Substitutions in an antibody Fv against UPF0102 protein DVS28_a3416

The target is UPF0102 protein DVS28_a3416 from Euzebya: MHDRQQLGAHGEALAADHLRAAGHEILHRNWRTSVEGVRGELDLVTRDRDTLVVVEVKTRRSTLAGTASEAVGWQKRRRLRRLTGLYLAEHPHRGPVRGDVVALDLADDGRWAITHHRGVW

The starting Fv, with each chain numbered sequentially: VH: QVQLVQSGAEVKKPGASVKVSCKASGYIYSYAAFHWVRQAPGQGLEWMGRIGWKKGKTKYAPRLQDRVTMTRDTSTSTVYMELSSLRSEDTAVYYCARYGLPKGDYWGQGTTVTVSS VL: DVVMTQSPLSLPVTLGQPASISCKSSQSLSDNGTVTYLNWFQQRPGQSPRRLIYWASIRASGVPDRFSGSGSGTDFTLKISRVEAEDVGVYYCMQDFQAPYTFGQGTRLEIK

Here is the predicted structure of the unmutated complex.
């Protein structure tokens, strides 16, 4: 059991709690398609009123690098957009679609800091 | 499942020191932090400070920083709080807690420290 | 230090009736508006404190849904929709926005 894997799982749980408190309905967690030639997963798929929101969760132990990893790199963004298209083919949605990032930082005192970047991908 | 078991009650005279232990059962997540909180008789809760598990970094409440020392021993899964130069106002129940969200706080059962002249 | 002020300090309630506890902080408990570092604790007679609510409104694991937290800025509320006998105890708000972390004075809930 690796503490990094636990850290990631803790971050996803806190992101889901935050999104529910902000009024999102959680539709899927760690959604995968087995459609031929496509691998990977969407961390959280939610609905915020009439908007489908696909959320990438980034979890860190340190804030020394600041928000350097909060950006979704070009390659990852392309993969996420492809997966979102496949999600919509399987779960039709009428209305806006938005990509969010939720970043969680675990401080030395065990407190979590959270930043929610709306519509950044 | 983590349980925190604290050392037994202490009776001390003014000017002495007390060292309270808090032993964790089970696995301790390396990013965990342990906090000490005290409660004087009939009073509310007072945060004393915290210590990080992996690196042992501490932060103390300014009111206590000259008299409190927190340490941990990873080989025995135990954290310690030592309070020196005891006064009658230090009579309290002392709790250790692991603030460990996302969901788990774990609290020790409390250690009564009585300082009597 | 952030001062946390609770009211009422004593709260007698009839079983099955709602209860409401107020907490006011001397400053905002949010640095960028994403979450609010306000917690509610319950301490039953003779027991250690137990976290009920974190981030102002999120129930900790295992907390019955009759407990709810609300509020933002400096004004916060804990509500119990239907008080049960097991809810007797002292309730504390606490901020973990900045050290030293501080608690309210406590509200003693009793069944009348």
């Amino acid at each position: 059991m690796h503490d990094r894997q636990q850290l990631g799982a803790h971050g996803e749980a806190l992101a889901a709690d935050h999104l529910r408190a902000a009024g999102h309905e959680i539709l899927h967690r760690n959604w995968r398609t087995s459609v031929e030639g496509v691998r990977g997963e969407l961390d959280l798929v939610t609905r915020d009123r009439d908007t489908l929101v696909v959320v990438e969760v980034k979890t860190r132990r340190s804030t020394l690098a600041g928000t350097a990893s909060e950006a979704v790199g070009w390659q990852k963004r392309r993969r996420l957009r492809r997966l979102t298209g496949l999600y919509l083919a399987e779960h039709p949605h009428r209305g806006p679609v938005r990509g969010d990032v939720v970043a969680l930082d675990l401080a030395d005192d065990g407190r979590w800091a959270i930043t929610h970047h709306r519509g950044v991908w | 499942q983590v349980q925190l078991v604290q050392s037994g009650a202490e009776v001390k005279k003014p000017g002495a020191s007390v060292k309270v232990s808090c032993k964790a059962s089970g696995y301790i997540y390396s990013y965990a932090a342990f906090h000490w909180v005290r409660q004087a008789p009939g009073q509310g809760l007072e945060w004393m400070g915290r210590i990080g598990w992996k690196k042992g970094k501490t932060k103390y409440a300014p009111r206590l920083q000259d008299r409190v020392t927190m340490t941990r021993d990873t080989s025995t899964s135990t954290v310690y709080m030592e309070l020196s130069s005891l006064r009658s106002e230090d009579t309290a129940v002392y709790y250790c807690a692991r603030y460990g969200l996302p969901k788990g706080d774990y609290w020790g059962q409390g250690t009564t420290v009585t300082v009597s002249s | 230090d952030v001062v946390m002020t609770q009211s009422p300090l004593s709260l007698p309630v009839t079983l099955g009736q709602p209860a409401s506890i107020s907490c006011k902080s001397s400053q905002s408990l949010s640095d960028n508006g994403t979450v609010t570092y306000l917690n509610w604790f319950q301490q039953r007679p003779g027991q250690s404190p137990r976290r009920l609510i974190y981030w102002a409104s999120i129930r900790a694991s295992g907390v019955p849904d009759r407990f709810s937290g609300s509020g933002s800025g400096t004004d916060f509320t804990l509500k119990i929709s239907r008080v049960e006998a097991e809810d007797v105890g002292v309730y504390y708000c606490m901020q973990d926005f900045q050290a030293p972390y501080t608690f309210g004075q406590g509200t003693r809930l009793e069944i009348k």

All structures here are computational predictions, and each outcome is calculated from the modelled interface rather than measured.

The first variant, VH Tyr29Phe/VL Gly33Asn, ranks better than the starting design. In CDR-H1, VH Tyr29 lies against target helix residues Asp3, Gln6, Leu7 and His10. Phenylalanine keeps these contacts and also reaches target Leu106, so a ring without the hydroxyl may suit this partly nonpolar patch. In CDR-L1, VL Gly33 has no lasting contact, whereas the asparagine forms a backbone-to-backbone hydrogen bond with target His116. Either substitution could be responsible, and both enter the running best.

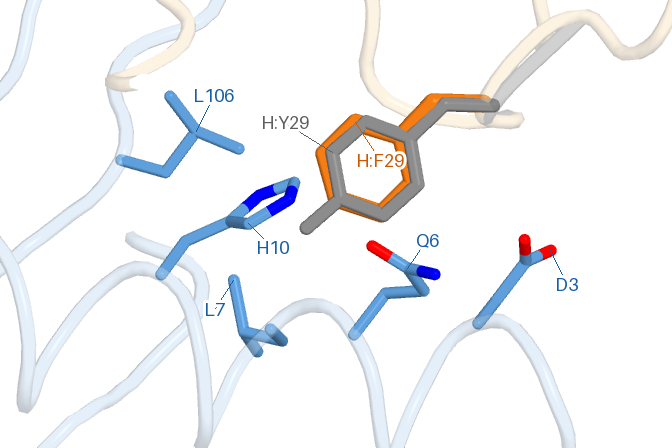
VH Tyr29Phe, with the old side chain in gray, the new one in orange, and target Asp3, Gln6, Leu7, His10 and Leu106 in blue. Each close-up shows one of several predicted models, with close polar atoms joined by dashes; the text goes by what most predictions agree on, which may be fewer bonds.

VH Pro102Thr/VL Tyr101Leu is expected to reduce affinity. The proline, in CDR-H3, rests against target His10 and Leu14, while threonine only grazes Leu14. In CDR-L3, leucine cannot reproduce the hydrogen bond from VL Tyr101 to target Asp109. Helix packing and a polar loop contact disappear together, so their costs cannot be separated. Neither substitution is kept.

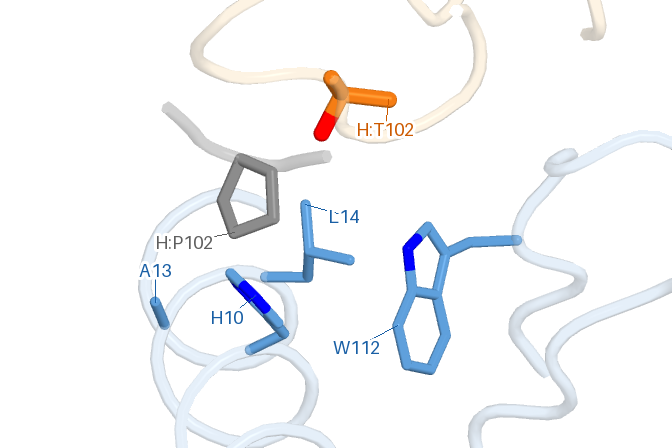
VH Pro102Thr beside target His10, Ala13, Leu14 and Trp112.

VH Ser30Thr, in CDR-H1, is predicted to be neutral. Both side chains carry a hydroxyl, and both residues hydrogen-bond to target Asp3. Threonine, larger by a methyl group, also presses against that aspartate, apparently without adding much. Serine stays.

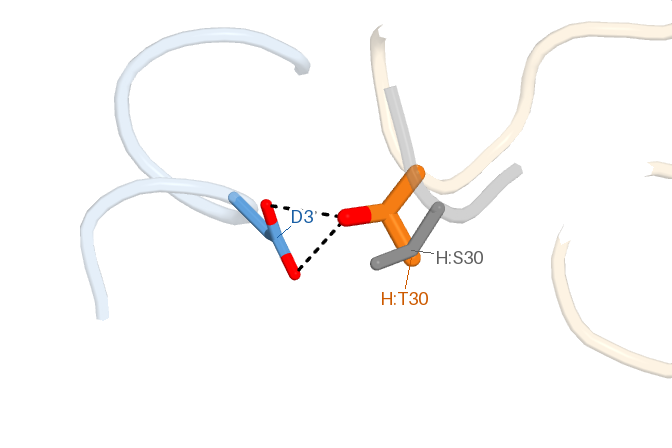
VH Ser30Thr next to target Asp3.

The CDR-L1 variant VL Asp31Pro/Tyr37Phe is a poorer predicted binder and is dropped. Neither residue at VL 31 holds a contact with the target. VL Phe37 still lies against target Arg111 and adds Ala113, but lacks the tyrosine's hydrogen bond to the backbone of target Trp112. VL Trp55 bonds to that backbone instead, and VH Pro102 loses contact with target His10. The cost may come from the missing hydroxyl, from these shifts, or from proline constraining the loop.

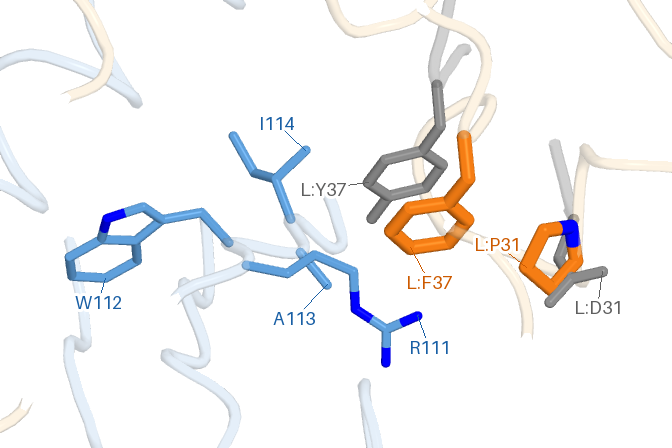
VL Asp31Pro/Tyr37Phe with target Arg111, Trp112, Ala113 and Ile114.

VH Gly52Arg/Pro102Thr ranks worse than the running best, which stands. Beforehand, VH Gly52 in CDR-H2 just brushes target Asp108, and VH Pro102 meets target His10 and Leu14. The variant cannot be placed reliably on the target, so there are no new contacts to explain the result. Its threonine is shared with an earlier variant that ranks worse, which casts suspicion on removing the proline without isolating that effect.

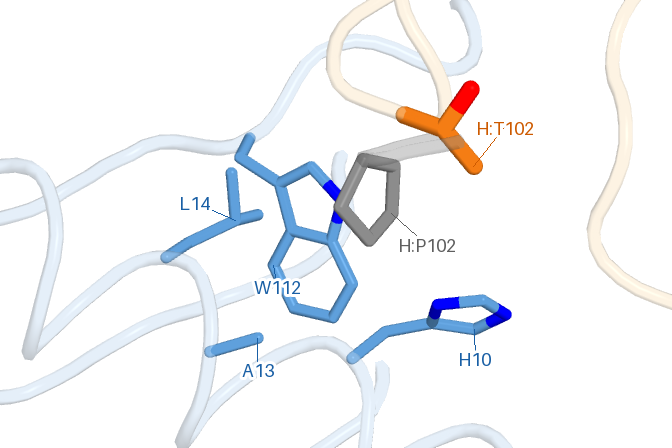
The VH Pro102Thr site with target His10, Ala13, Leu14 and Trp112.

VH Ser30Lys/VL Val35Tyr is expected to be a far weaker binder. In the running best, the serine hydrogen-bonds to target Asp3, and the CDR-L1 valine touches target Ile114. Both replacements are much larger, so crowding is conceivable, but the modelled binding mode is too uncertain to show a cause. The pair is discarded.

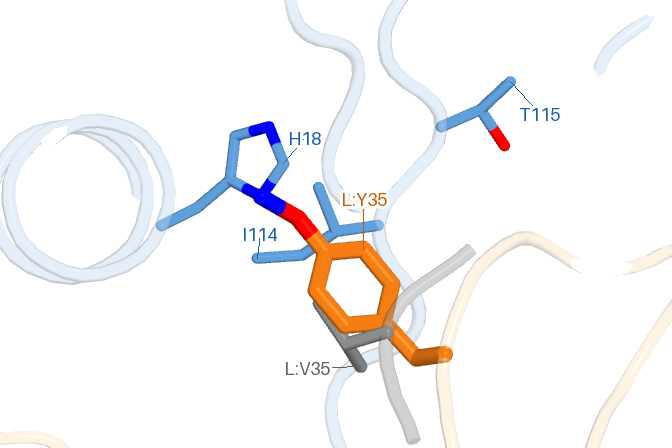
VL Val35Tyr near target His18, Ile114 and Thr115.

VL Val35Asn is expected to enhance affinity. Asparagine preserves the valine's contact with target Ile114 and adds a hydrogen bond to its backbone. Neighbouring VL Thr34 gains hydrogen bonds to the backbones of target Ile114 and His116, suggesting that a compact amide helps CDR-L1 settle along this strand. Farther away, VH Arg50 gains a salt bridge to target Asp109, while VH His35 loses its bond to that residue's backbone. The substitution joins the running best.

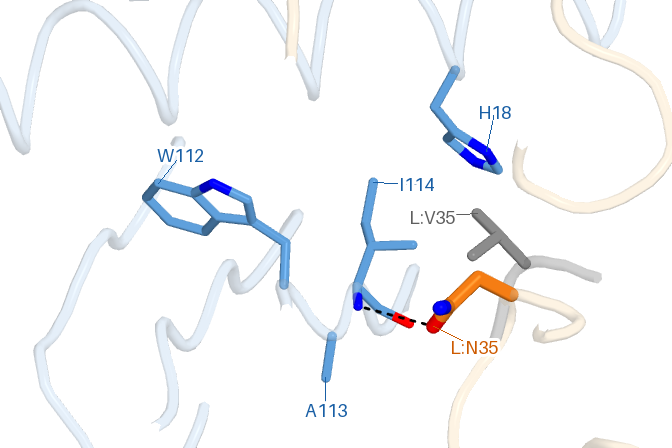
VL Val35Asn with target His18, Trp112, Ala113 and Ile114.

With VH Tyr31Asn, in CDR-H1, the ranking is essentially unchanged. Tyrosine contacts target Asp3, Arg61 and Leu106. Asparagine gives up the first of these, keeps the others and hydrogen-bonds to the arginine. The new polar interaction may compensate for the lost ring surface. Tyrosine is retained.

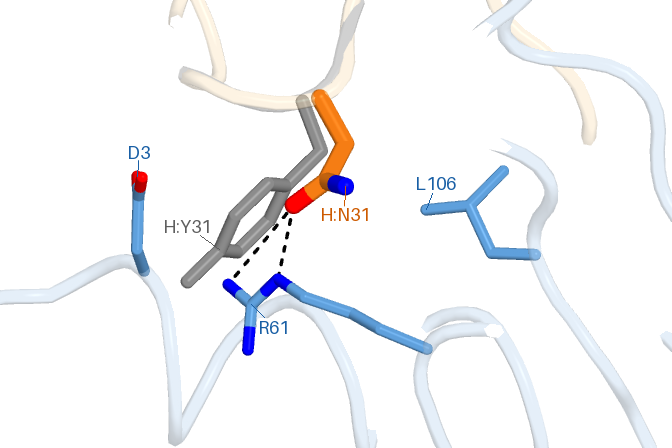
VH Tyr31Asn among target Asp3, Arg61 and Leu106.

VH Phe29Leu leaves predicted affinity about where it is. Phenylalanine spans target Gln6, Leu7, His10 and Leu106, but leucine reaches only Gln6. Elsewhere, VH Tyr31 loses contact with target Asp3, and VL Asn35 gains contact with target Ala113. The contacts do not explain why shedding this much packing is tolerated. The running best keeps phenylalanine.

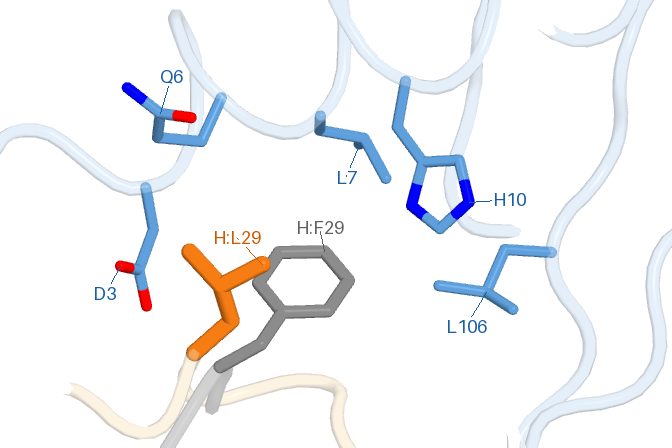
VH Phe29Leu with target Asp3, Gln6, Leu7, His10 and Leu106.

The framework substitution VL Tyr54Ala is predicted to be deleterious. Tyrosine lies against target Leu14 and hydrogen-bonds to target Asp17, matching a helix face that has both nonpolar and acidic groups. Alanine keeps neither contact, and nearby VL Ile58 loses touch with target Ala21. A hydrogen bond gained between VL Tyr37 and the target Trp112 backbone apparently does not offset these losses. VL Tyr54 stays, a reminder that framework residues can be part of the binding surface.

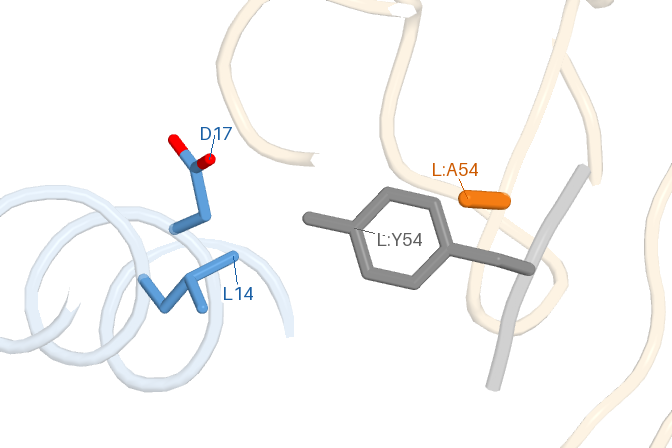
VL Tyr54Ala beside target Leu14 and Asp17.

VH Arg50Lys, in CDR-H2, ranks about level with the running best and is not adopted. Lysine maintains both the packing and the salt bridge with target Asp109, so either long, positive side chain seems to serve. VL Tyr101 loses its hydrogen bond to the same aspartate, while VL Tyr37 gains one to the backbone of target Trp112.

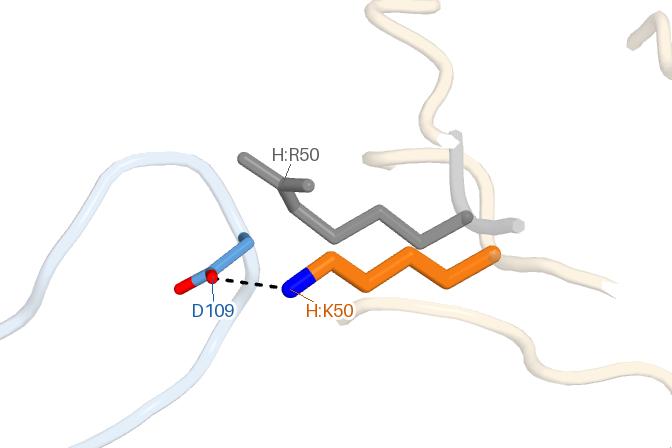
VH Arg50Lys next to target Asp109.

VH Arg50Glu/Gly52Lys is expected to reduce affinity sharply. Glutamate forfeits the salt bridge and scarcely reaches target Asp109, while the new lysine hydrogen-bonds to the backbone of target Asp108. VH Lys57 loses its salt bridge to that Asp108, and VL Thr34 loses its packing and backbone bond with target Ile114, although VL Tyr37 gains a bond to the target Trp112 backbone. Repulsion between VH Glu50 and the acidic loop is a plausible cause, but the lysine may contribute too. Both substitutions are left behind.

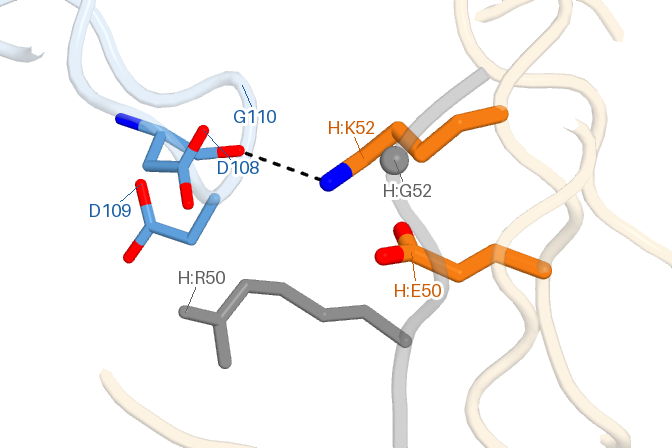
VH Arg50Glu/Gly52Lys with target Asp108, Asp109 and Gly110.

VH Gly52Asp gives a better predicted binder and is carried forward. Glycine only skims target Asp108, and aspartate makes similarly marginal contact with target Arg61 and Asp108, so direct contacts explain little. The clearer changes lie elsewhere: VH Tyr31 meets target Leu7, VH His35 regains its hydrogen bond to the target Asp109 backbone, and VH Gly100 bonds backbone to backbone with target Gly110. VH Arg50 loses its salt bridge to target Asp109. The benefit may therefore be indirect, arising from how the VH loops sit on the target.

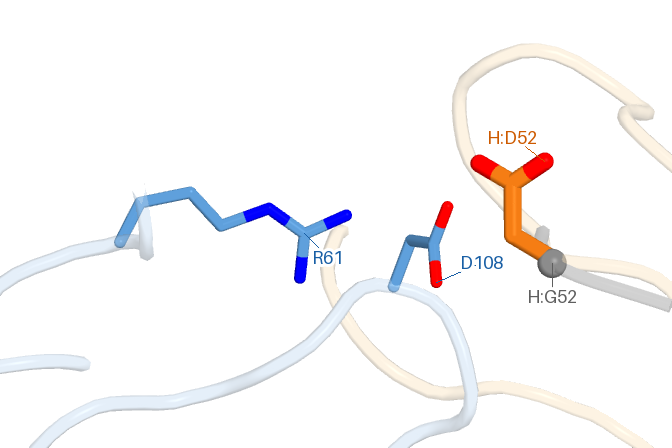
VH Gly52Asp near target Arg61 and Asp108.

VL Thr34Trp, in CDR-L1, is expected to be a weaker binder. Threonine lies against target Ile114 and Thr115 and hydrogen-bonds to the backbones of target Ile114 and His116. Tryptophan keeps the Thr115 contact and the His116 bond and adds packing against target His18 and His116, but lets go of Ile114 altogether. VL Asn33 also loses a hydrogen bond to target Thr115. The bulky ring probably disturbs the loop's alignment with the strand, and threonine stays.

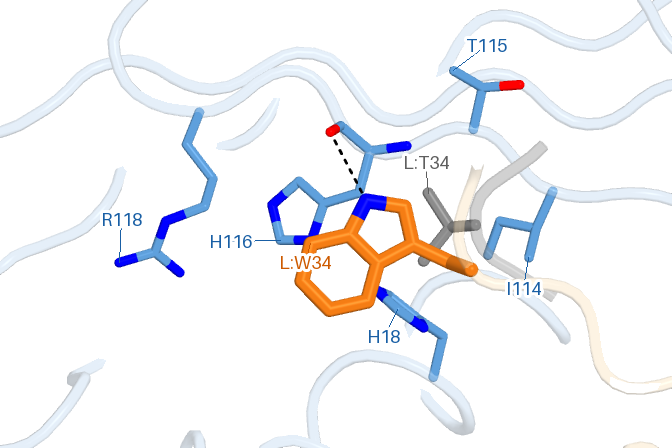
VL Thr34Trp with target His18, Ile114, Thr115, His116 and Arg118.

For VH Tyr27Phe, in CDR-H1, the predicted effect is neutral. Tyrosine touches target His2 and Gln6, and phenylalanine keeps only Gln6. A new salt bridge between VH Lys54 and target Asp3 may balance that loss, or the hydroxyl may simply matter little. The running best is unchanged.

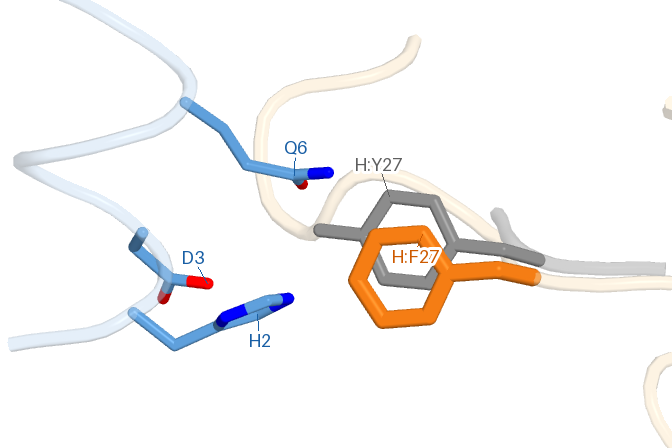
VH Tyr27Phe beside target His2, Asp3 and Gln6.

The best design overall carries VH Tyr29Phe/Gly52Asp and VL Gly33Asn/Val35Asn. It ranks far better than the start, and its interface is predicted with confidence.

Its sequences: VH: QVQLVQSGAEVKKPGASVKVSCKASGYIFSYAAFHWVRQAPGQGLEWMGRIDWKKGKTKYAPRLQDRVTMTRDTSTSTVYMELSSLRSEDTAVYYCARYGLPKGDYWGQGTTVTVSS VL: DVVMTQSPLSLPVTLGQPASISCKSSQSLSDNNTNTYLNWFQQRPGQSPRRLIYWASIRASGVPDRFSGSGSGTDFTLKISRVEAEDVGVYYCMQDFQAPYTFGQGTRLEIK

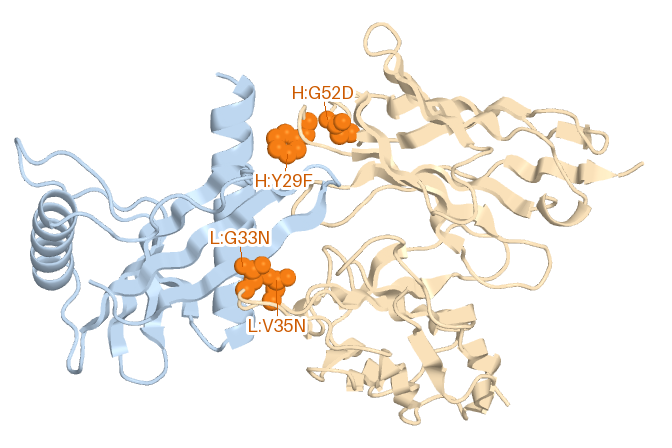
The whole final complex, with the target in pale blue, the binder in pale orange, and side chains that differ from the start as orange spheres.

Against this target, the predictions favor a binder that follows the strand from Gly110 to His116 with hydrogen bonds to its backbone. VL Asn33, Thr34 and Asn35 line one end, while VH Gly100 and VL Trp55, Asp96 and Phe97 bond to the other. Compact polar side chains are preferred at VL 34 and 35, with asparagine at 35 supported by a single substitution. Along the target helix, the favored residues are rings: tyrosine at VL 54 for target Leu14 and Asp17, and probably proline at VH 102 for target His10 and Leu14. CDR-H1 is more forgiving, tolerating phenylalanine at VH 27, leucine at 29, threonine at 30 or asparagine at 31. Near target Asp108 and Asp109, the predictions favor arginine or lysine at VH 50 but aspartate at VH 52, so charge matching alone is an incomplete guide.

The predictions argue against trimming VL 54 to alanine or placing tryptophan at VL 34. On the less certain evidence of paired substitutions, they also disfavor glutamate at VH 50, long positive side chains at VH 30 or 52, threonine at VH 102, proline at VL 31, tyrosine at VL 35, and giving up the tyrosines at VL 37 and 101.